The target is a bacterial YCII-related domain-containing protein. Its site combines a helical patch with an exposed strand, and the binder is a nanobody.

Target sequence: MQFLIIAHDGTDEGALERRMAVREPHIIGARAMKAAGTMIVGGAILDDDGRMIGSSCIVEMPDRAAVDAWLASDPYVTAGVWREIEVRPFRCAQLD

Starting nanobody: QVQLVETGGGLVQPGGSLRLSCTASGFTFSNDAMYWVRQAPGKGLEWLSGINGDGSFTSYARSVKGRFTISRDNAKNTLYLQMNSLQPDDTAVYFCVKLVRTGGYYRLGDYWGQGTQVTVSS

The two are predicted to dock like this:
């Protein structure tokens, strides 16, 4: 089952610093998920000036409980980078 | 019903130490990342530290790194904050928080305990 994740960083002055401080372990985890087939695509949400202000990804997981377990372990959650997260069931279009 | 209860605050001299506790009920504590935040008089909330569900990953704000240690005991449903080398600027109400699920959303700070007062004064 696929899920769309839309996460927004904090809006305080320290928000980008928190993101950058733990970006490396977050990316390591995302690469592992991609290799395992659980991350289909992911990236940073940018403002109009190209600054990172959030994240979005599409994941393949058995159910919502698996998504919840992943989010509980992700460095961006643990370090307080993501302050608001939307999780939606999703269906990728079949495109060639 | 989700409840978070902070204890362990008090009055301490500069350079002193305190250990805060947060007892959780009404949810599966070991599944959730937990955070400490504080609110000093007349200021907004400051994120201090976070820990993942099994305790294998921790993170700290620059202002407290090296002085504060977050930990958890999942058998006791309890989150801890060991605070060393306390300074007057650490005076605040301290809260444990988690992301709260409402429908398809998680939001930080939607669920608060009463907090515990820490006062650092000579």
């Amino acid at each position: 089952m696929q899920f769309l994740i839309i996460a927004h960083d904090g809006t305080d002055e320290g928000a980008l610093e928190r993101r950058m401080a733990v970006r490396e372990p977050h990316i390591i985890g995302a690469r592992a998920m991609k290799a395992a087939g659980t991350m289909i695509v992911g990236g940073a949400i940018l403002d109009d000036d190209g600054r990172m202000i959030g994240s979005s990804c599409i994941v393949e997981m058995p159910d919502r409980a698996a998504v919840d377990a992943w989010l509980a372990s992700d460095p961006y959650v643990t370090a307080g980078v993501w302050r608001e997260i939307e999780v939606r069931p999703f269906r990728c279009a079949q495109l060639d | 019903q989700v409840q978070l209860v902070e204890t362990g605050g008090g009055l301490v001299q500069p350079g002193g130490s305190l250990r805060l506790s947060c007892t959780a009920s009404g949810f599966t504590f070991s599944n959730d990342a937990m955070y400490w935040v504080r609110q000093a008089p007349g200021k907004g909330l400051e994120w201090l530290s976070g820990i993942n569900g099994d305790g294998s990953f921790t993170s700290y704000a620059r202002s407290v790194k090296g002085r504060f240690t977050i930990s958890r005991d999942n058998a006791k449903n309890t989150l801890y904050l060991q605070m060393n080398s306390l300074q007057p600027d650490d005076t605040a109400v301290y809260f444990c928080v988690k992301l709260v699920r409402t429908g398809g959303y998680y939001r930080l700070g939607d669920y608060w305990g009463q907090g515990t007062q820490v006062t650092v004064s000579s």

Residues are numbered sequentially along each chain, not by an antibody scheme. All structures and changes in binding here come from computation, not measurement.

At the start, the nanobody's CDR3 pairs with the target strand running from R83 to R88 and reaches the target's helical R64 and D68. CDR1, CDR2 and framework W47 cover target V77 to G80. Each design makes substitutions in the nanobody and is compared with the baseline, the best design so far.

G50S+Y105H is predicted to bind far more weakly than the start. In the baseline, G50 in CDR2 grazes target T78, while Y105 in CDR3 lies against target E86 and hydrogen-bonds to it. The variant cannot be placed reliably, so neither substitution can be singled out.

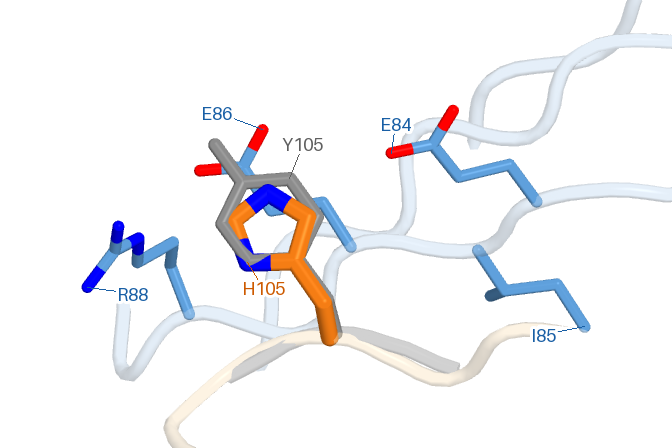
Y105H beside target E84, E86 and R88, with the old side chain gray, the new one orange and target residues blue. These views use one predicted model apiece and draw its polar contacts as dashes; the description keeps to bonds found in a majority of the models.

R101F+Y106T is predicted to bind worse. Both original CDR3 residues engage target D68, R101 through a salt bridge and Y106 through a hydrogen bond, and the tyrosine also rests on target L71, I85 and V87. The new pose is uncertain, but losing the charge and the tyrosine ring plausibly weakens this cluster.

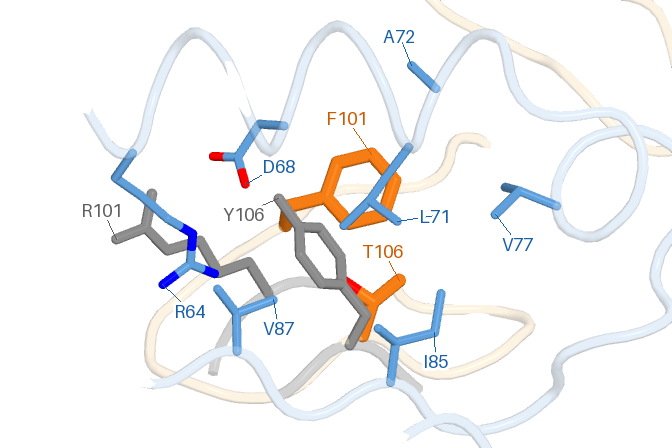
R101F+Y106T among target R64, D68, L71, I85 and V87.

With L99M+G104S, the nanobody is predicted to bind more tightly. In CDR3, M99 settles against target I85, which leucine only brushes. S104 keeps glycine's backbone hydrogen bond to target V87 and adds packing and a hydrogen bond with target R88, a natural partner for a hydroxyl. Either may help, and both enter the baseline.

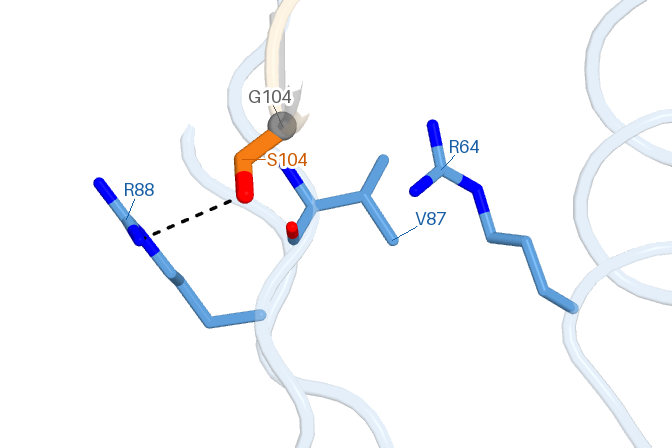
G104S near target V87 and R88.

M99L+Y105I is predicted to bind better and becomes the baseline. The restored L99 touches target R83, while binder L108 loses its packing there. I105 gives up tyrosine's hydrogen bond to target E86 but still lies across target E84 and E86. Beta-branched residues favor extended backbones, so isoleucine may steady the strand pairing.

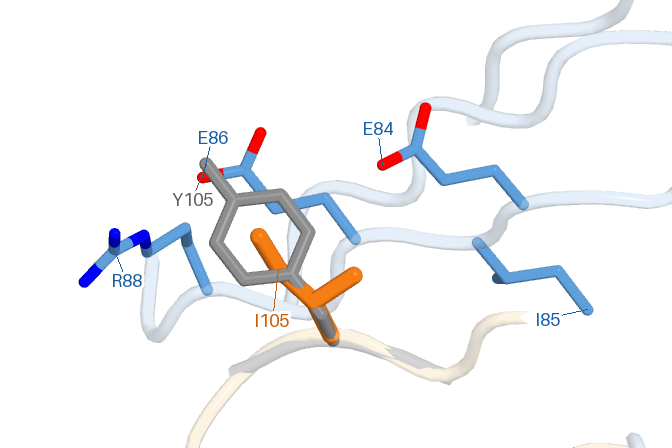
Y105I alongside target E84, I85 and E86.

Weaker binding is predicted for D32S+Y106T. Position 32 in CDR1 has no lasting target contact before or after. T106 preserves the backbone bond to target I85 but loses the hydrogen bond to target D68 and the packing against target L71 and I85, probably because it is too short. Binder L99 also leaves target R83.

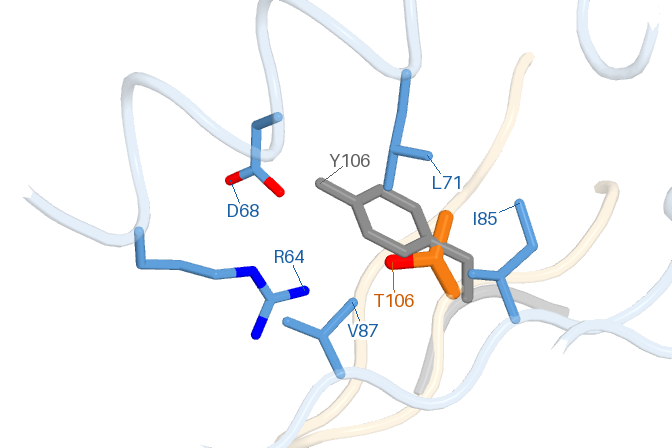
Y106T facing target D68, L71 and I85.

N52L+R101E is predicted to bind much worse. In the baseline, N52 in CDR2 leans on target T78, and R101 sits near both target R64 and D68. Glutamate might repel D68, and leucine removes a polar amide, but without a dependable pose the cause remains open.

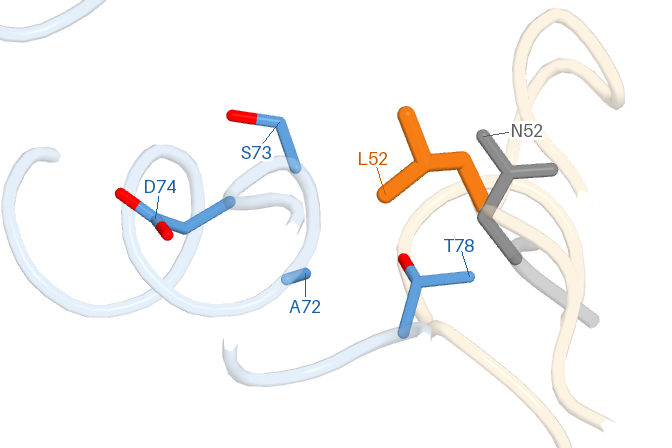
N52L near target A72, D74 and T78.

For S104K+Y106Q, the prediction is far weaker binding. Lysine brings a positive charge to where serine bonds with target R88, and glutamine lacks the ring that covers target L71 and I85. Repulsion and lost packing are reasonable guesses, although the new contacts cannot be established.

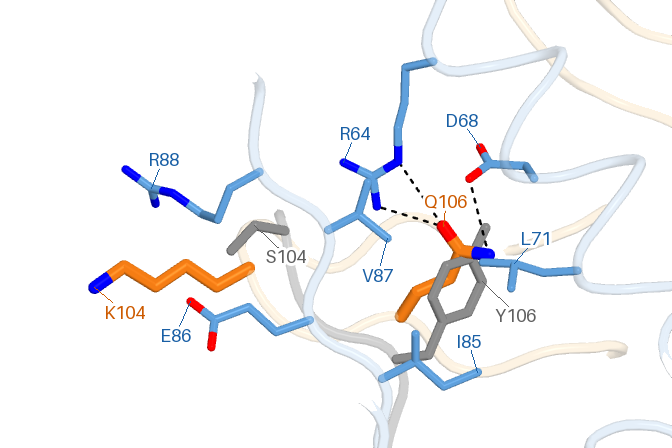
S104K+Y106Q with target D68, L71, I85 and R88.

G53P+F57L is predicted to bind more tightly, and both CDR2 substitutions are carried forward. P53 meets target A72, whereas glycine has no stable partner. L57 gives up phenylalanine's packing against target P75 and T78, only skimming the latter. Binder L99 shifts from target R83 to V77, and binder L108 regains its packing with R83. Proline may both fill space and stiffen the loop, though its effect is not isolated.

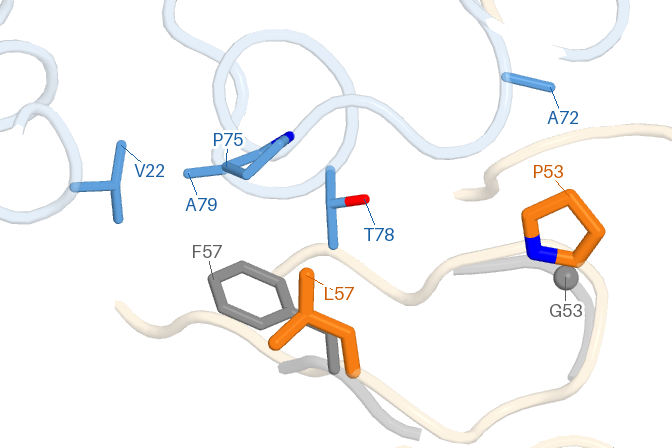
G53P+F57L beside target A72, P75 and T78.

S59Y+L108W is predicted to bind about as well as the baseline, which stays unchanged. Y59 in CDR2 extends serine's contact with target A79 to target V22 and T78. W108 in CDR3 reproduces leucine's packing and backbone bond with target R83. Extra contact need not improve a design.

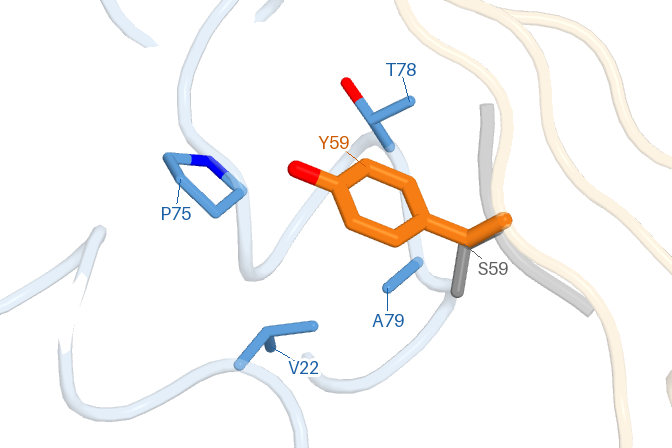
S59Y near target V22, T78 and A79.

L99T+Y106N is predicted to bind far worse. T99 loses leucine's contact with target V77. N106 keeps the backbone pairing and hydrogen-bonds to target R64 as well as D68, yet no longer packs against target I85 and V87. Polar bonds apparently cannot make up for the lost hydrophobic contact.

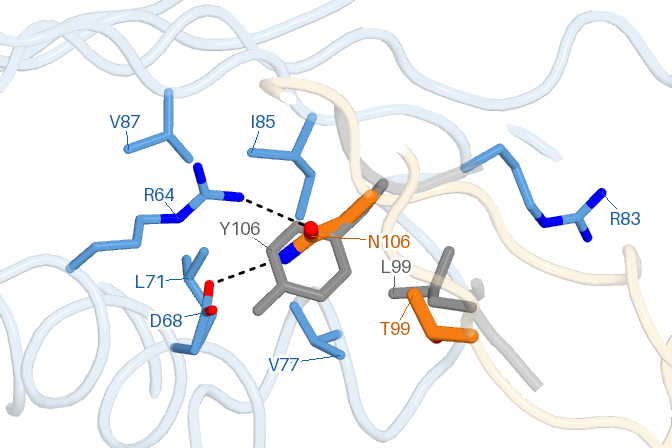
L99T+Y106N among target R64, D68, V77, I85 and V87.

The design Y106K+L108I is predicted to bind more weakly. K106 replaces the hydrogen bond to target D68 with a salt bridge but surrenders packing with target I85 and V87. I108 retains only its backbone bond to target R83, and binder L99 leaves target V77. A favorable charge pair seems insufficient compensation.

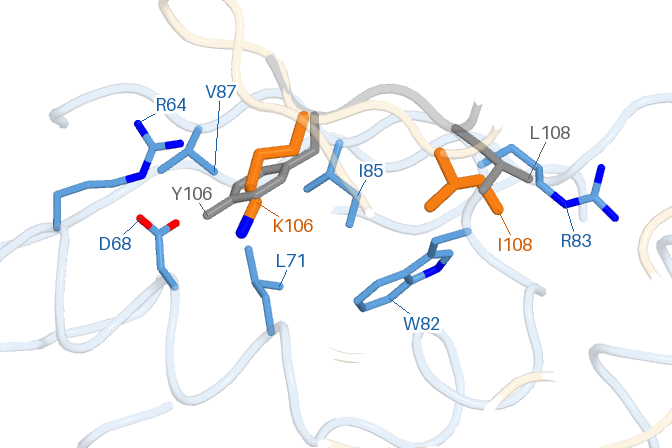
Y106K+L108I with target D68, R83, I85 and V87.

Much weaker binding is predicted for N31Q+R107Y. Either amide at position 31 in CDR1 scarcely reaches target A72. R107 in CDR3 lies against target E84 and forms a salt bridge with it, whereas neutral Y107 merely grazes target R83. The lost bridge is the likelier cause, even as binder L57 gains contact with target P75.

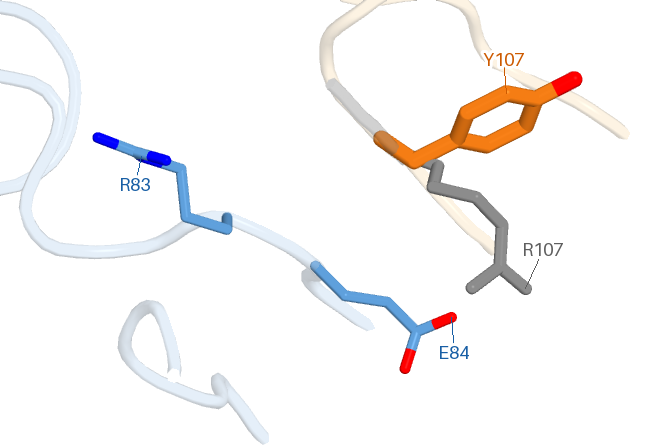
R107Y beside target R83 and E84.

Y35V+L108I is predicted to bind much worse. Y35 in CDR1 rests on target V77 and hydrogen-bonds to its backbone, a bond that valine's side chain cannot make. L108 lies against target R83. No trustworthy pose emerges, and since L108I also appears in an earlier weaker design, both substitutions remain suspect.

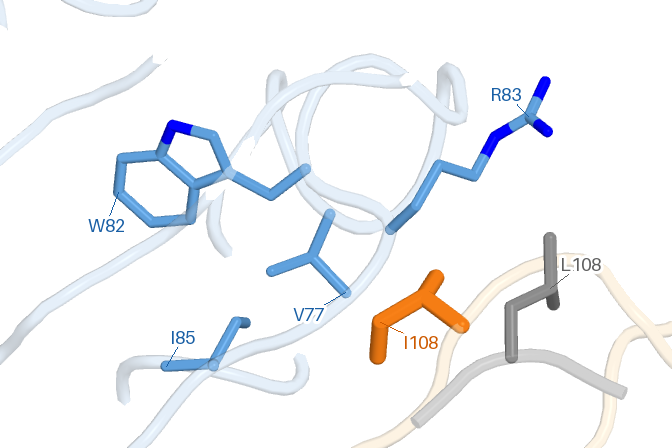
L108I near target W82, R83 and I85.

With L57I+Y106F, the nanobody is predicted to bind far more weakly. Position 57 still only skims target T78. F106 keeps the backbone pairing and lies against target D68, L71 and V87, but loses the hydrogen bond to D68 and packing with target I85. Binder L99 also loses target V77. Together with the other replacements at 106, this suggests that both ring and hydroxyl matter, although none is tested alone.

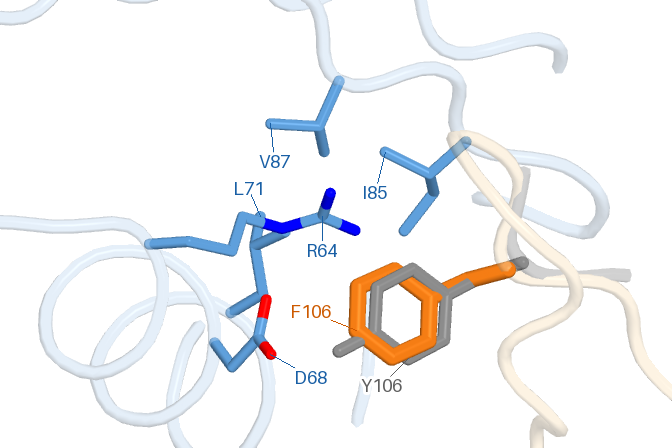
Y106F facing target D68, L71, I85 and V87.

A33V+G50Y is predicted to bind far worse. A33 in CDR1 lightly touches target A72 and V77, as G50 does target T78. Larger side chains may crowd this patch, which would also fit the result with G50S, but the variant's placement is too uncertain to confirm it.

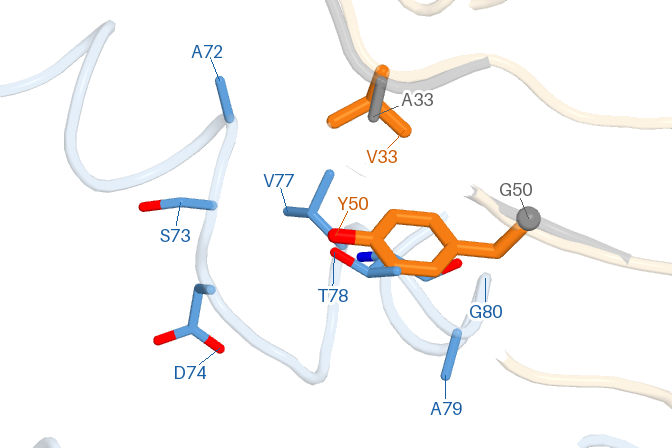
A33V+G50Y laid onto the baseline pose, near target A72, V77 and T78.

For N52T+G103E, binding is predicted to be much weaker. N52 contacts target T78, and G103 in CDR3 just reaches target R64. The loop may need glycine's flexibility, or position 52 its amide. With no reliable pose, the contacts do not explain the result.

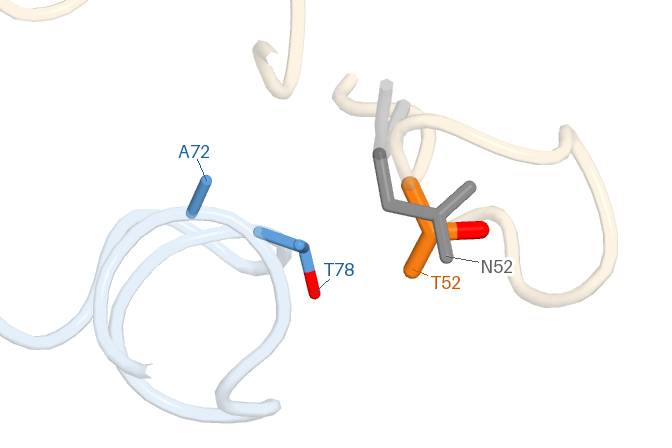
N52T beside target A72 and T78.

R101D+S104W is predicted to bind worse. D101 trades arginine's salt bridge with target D68 for one with target R64, leaving it close to the like-charged D68. W104 keeps the backbone pairing and packing with target R88 but loses serine's hydrogen bond there. A new bond from the backbone of binder G103 to target R64 apparently does not offset these changes.

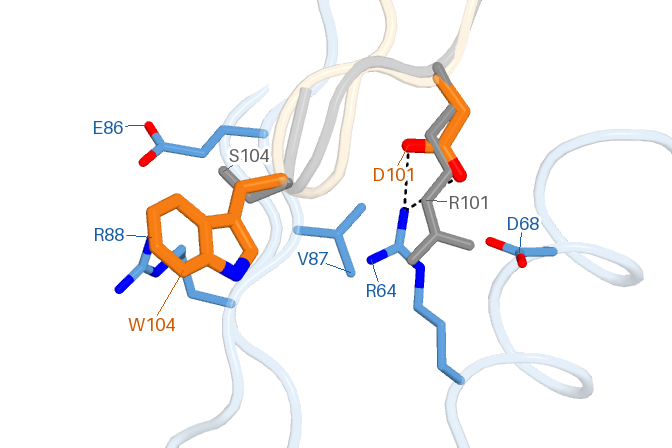
R101D+S104W with target R64, D68, V87 and R88.

The best design overall is G53P+F57L+G104S+Y105I. It has a confidently modelled interface and is predicted to bind far more tightly than the start.

Its sequence: QVQLVETGGGLVQPGGSLRLSCTASGFTFSNDAMYWVRQAPGKGLEWLSGINPDGSLTSYARSVKGRFTISRDNAKNTLYLQMNSLQPDDTAVYFCVKLVRTGSIYRLGDYWGQGTQVTVSS

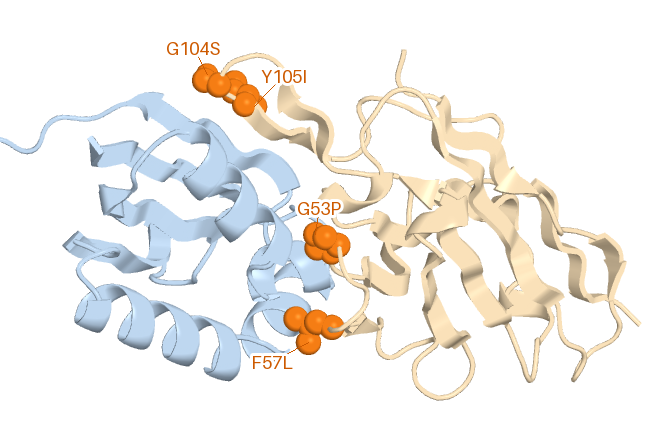
The whole complex, with the target pale blue, the nanobody pale orange and the side chains of G53P+F57L+G104S+Y105I as orange spheres.

The predictions favor a CDR3 whose backbone pairs with target R83, I85 and V87. Along it, they prefer a small hydrogen-bonding residue at 104 for target R88, isoleucine at 105, and tyrosine at 106 to combine hydrophobic packing with a bond to target D68. Arginines at 101 and 107 complement target D68 and E84, while leucines at 99 and 108 supply packing.

Elsewhere, the favored binder places Y35 against target V77, N52 against target T78 and P53 against target A72. Framework W47 covers target R18, A79 and G80, and framework R62 pairs with target E17. Because substitutions come in pairs, individual preferences remain inferences. With that caution, the predictions argue against enlarging binder positions 33, 50 and 103, shrinking Y35, removing the positive charge at 101 or 107, or giving up either the ring or the hydroxyl of Y106.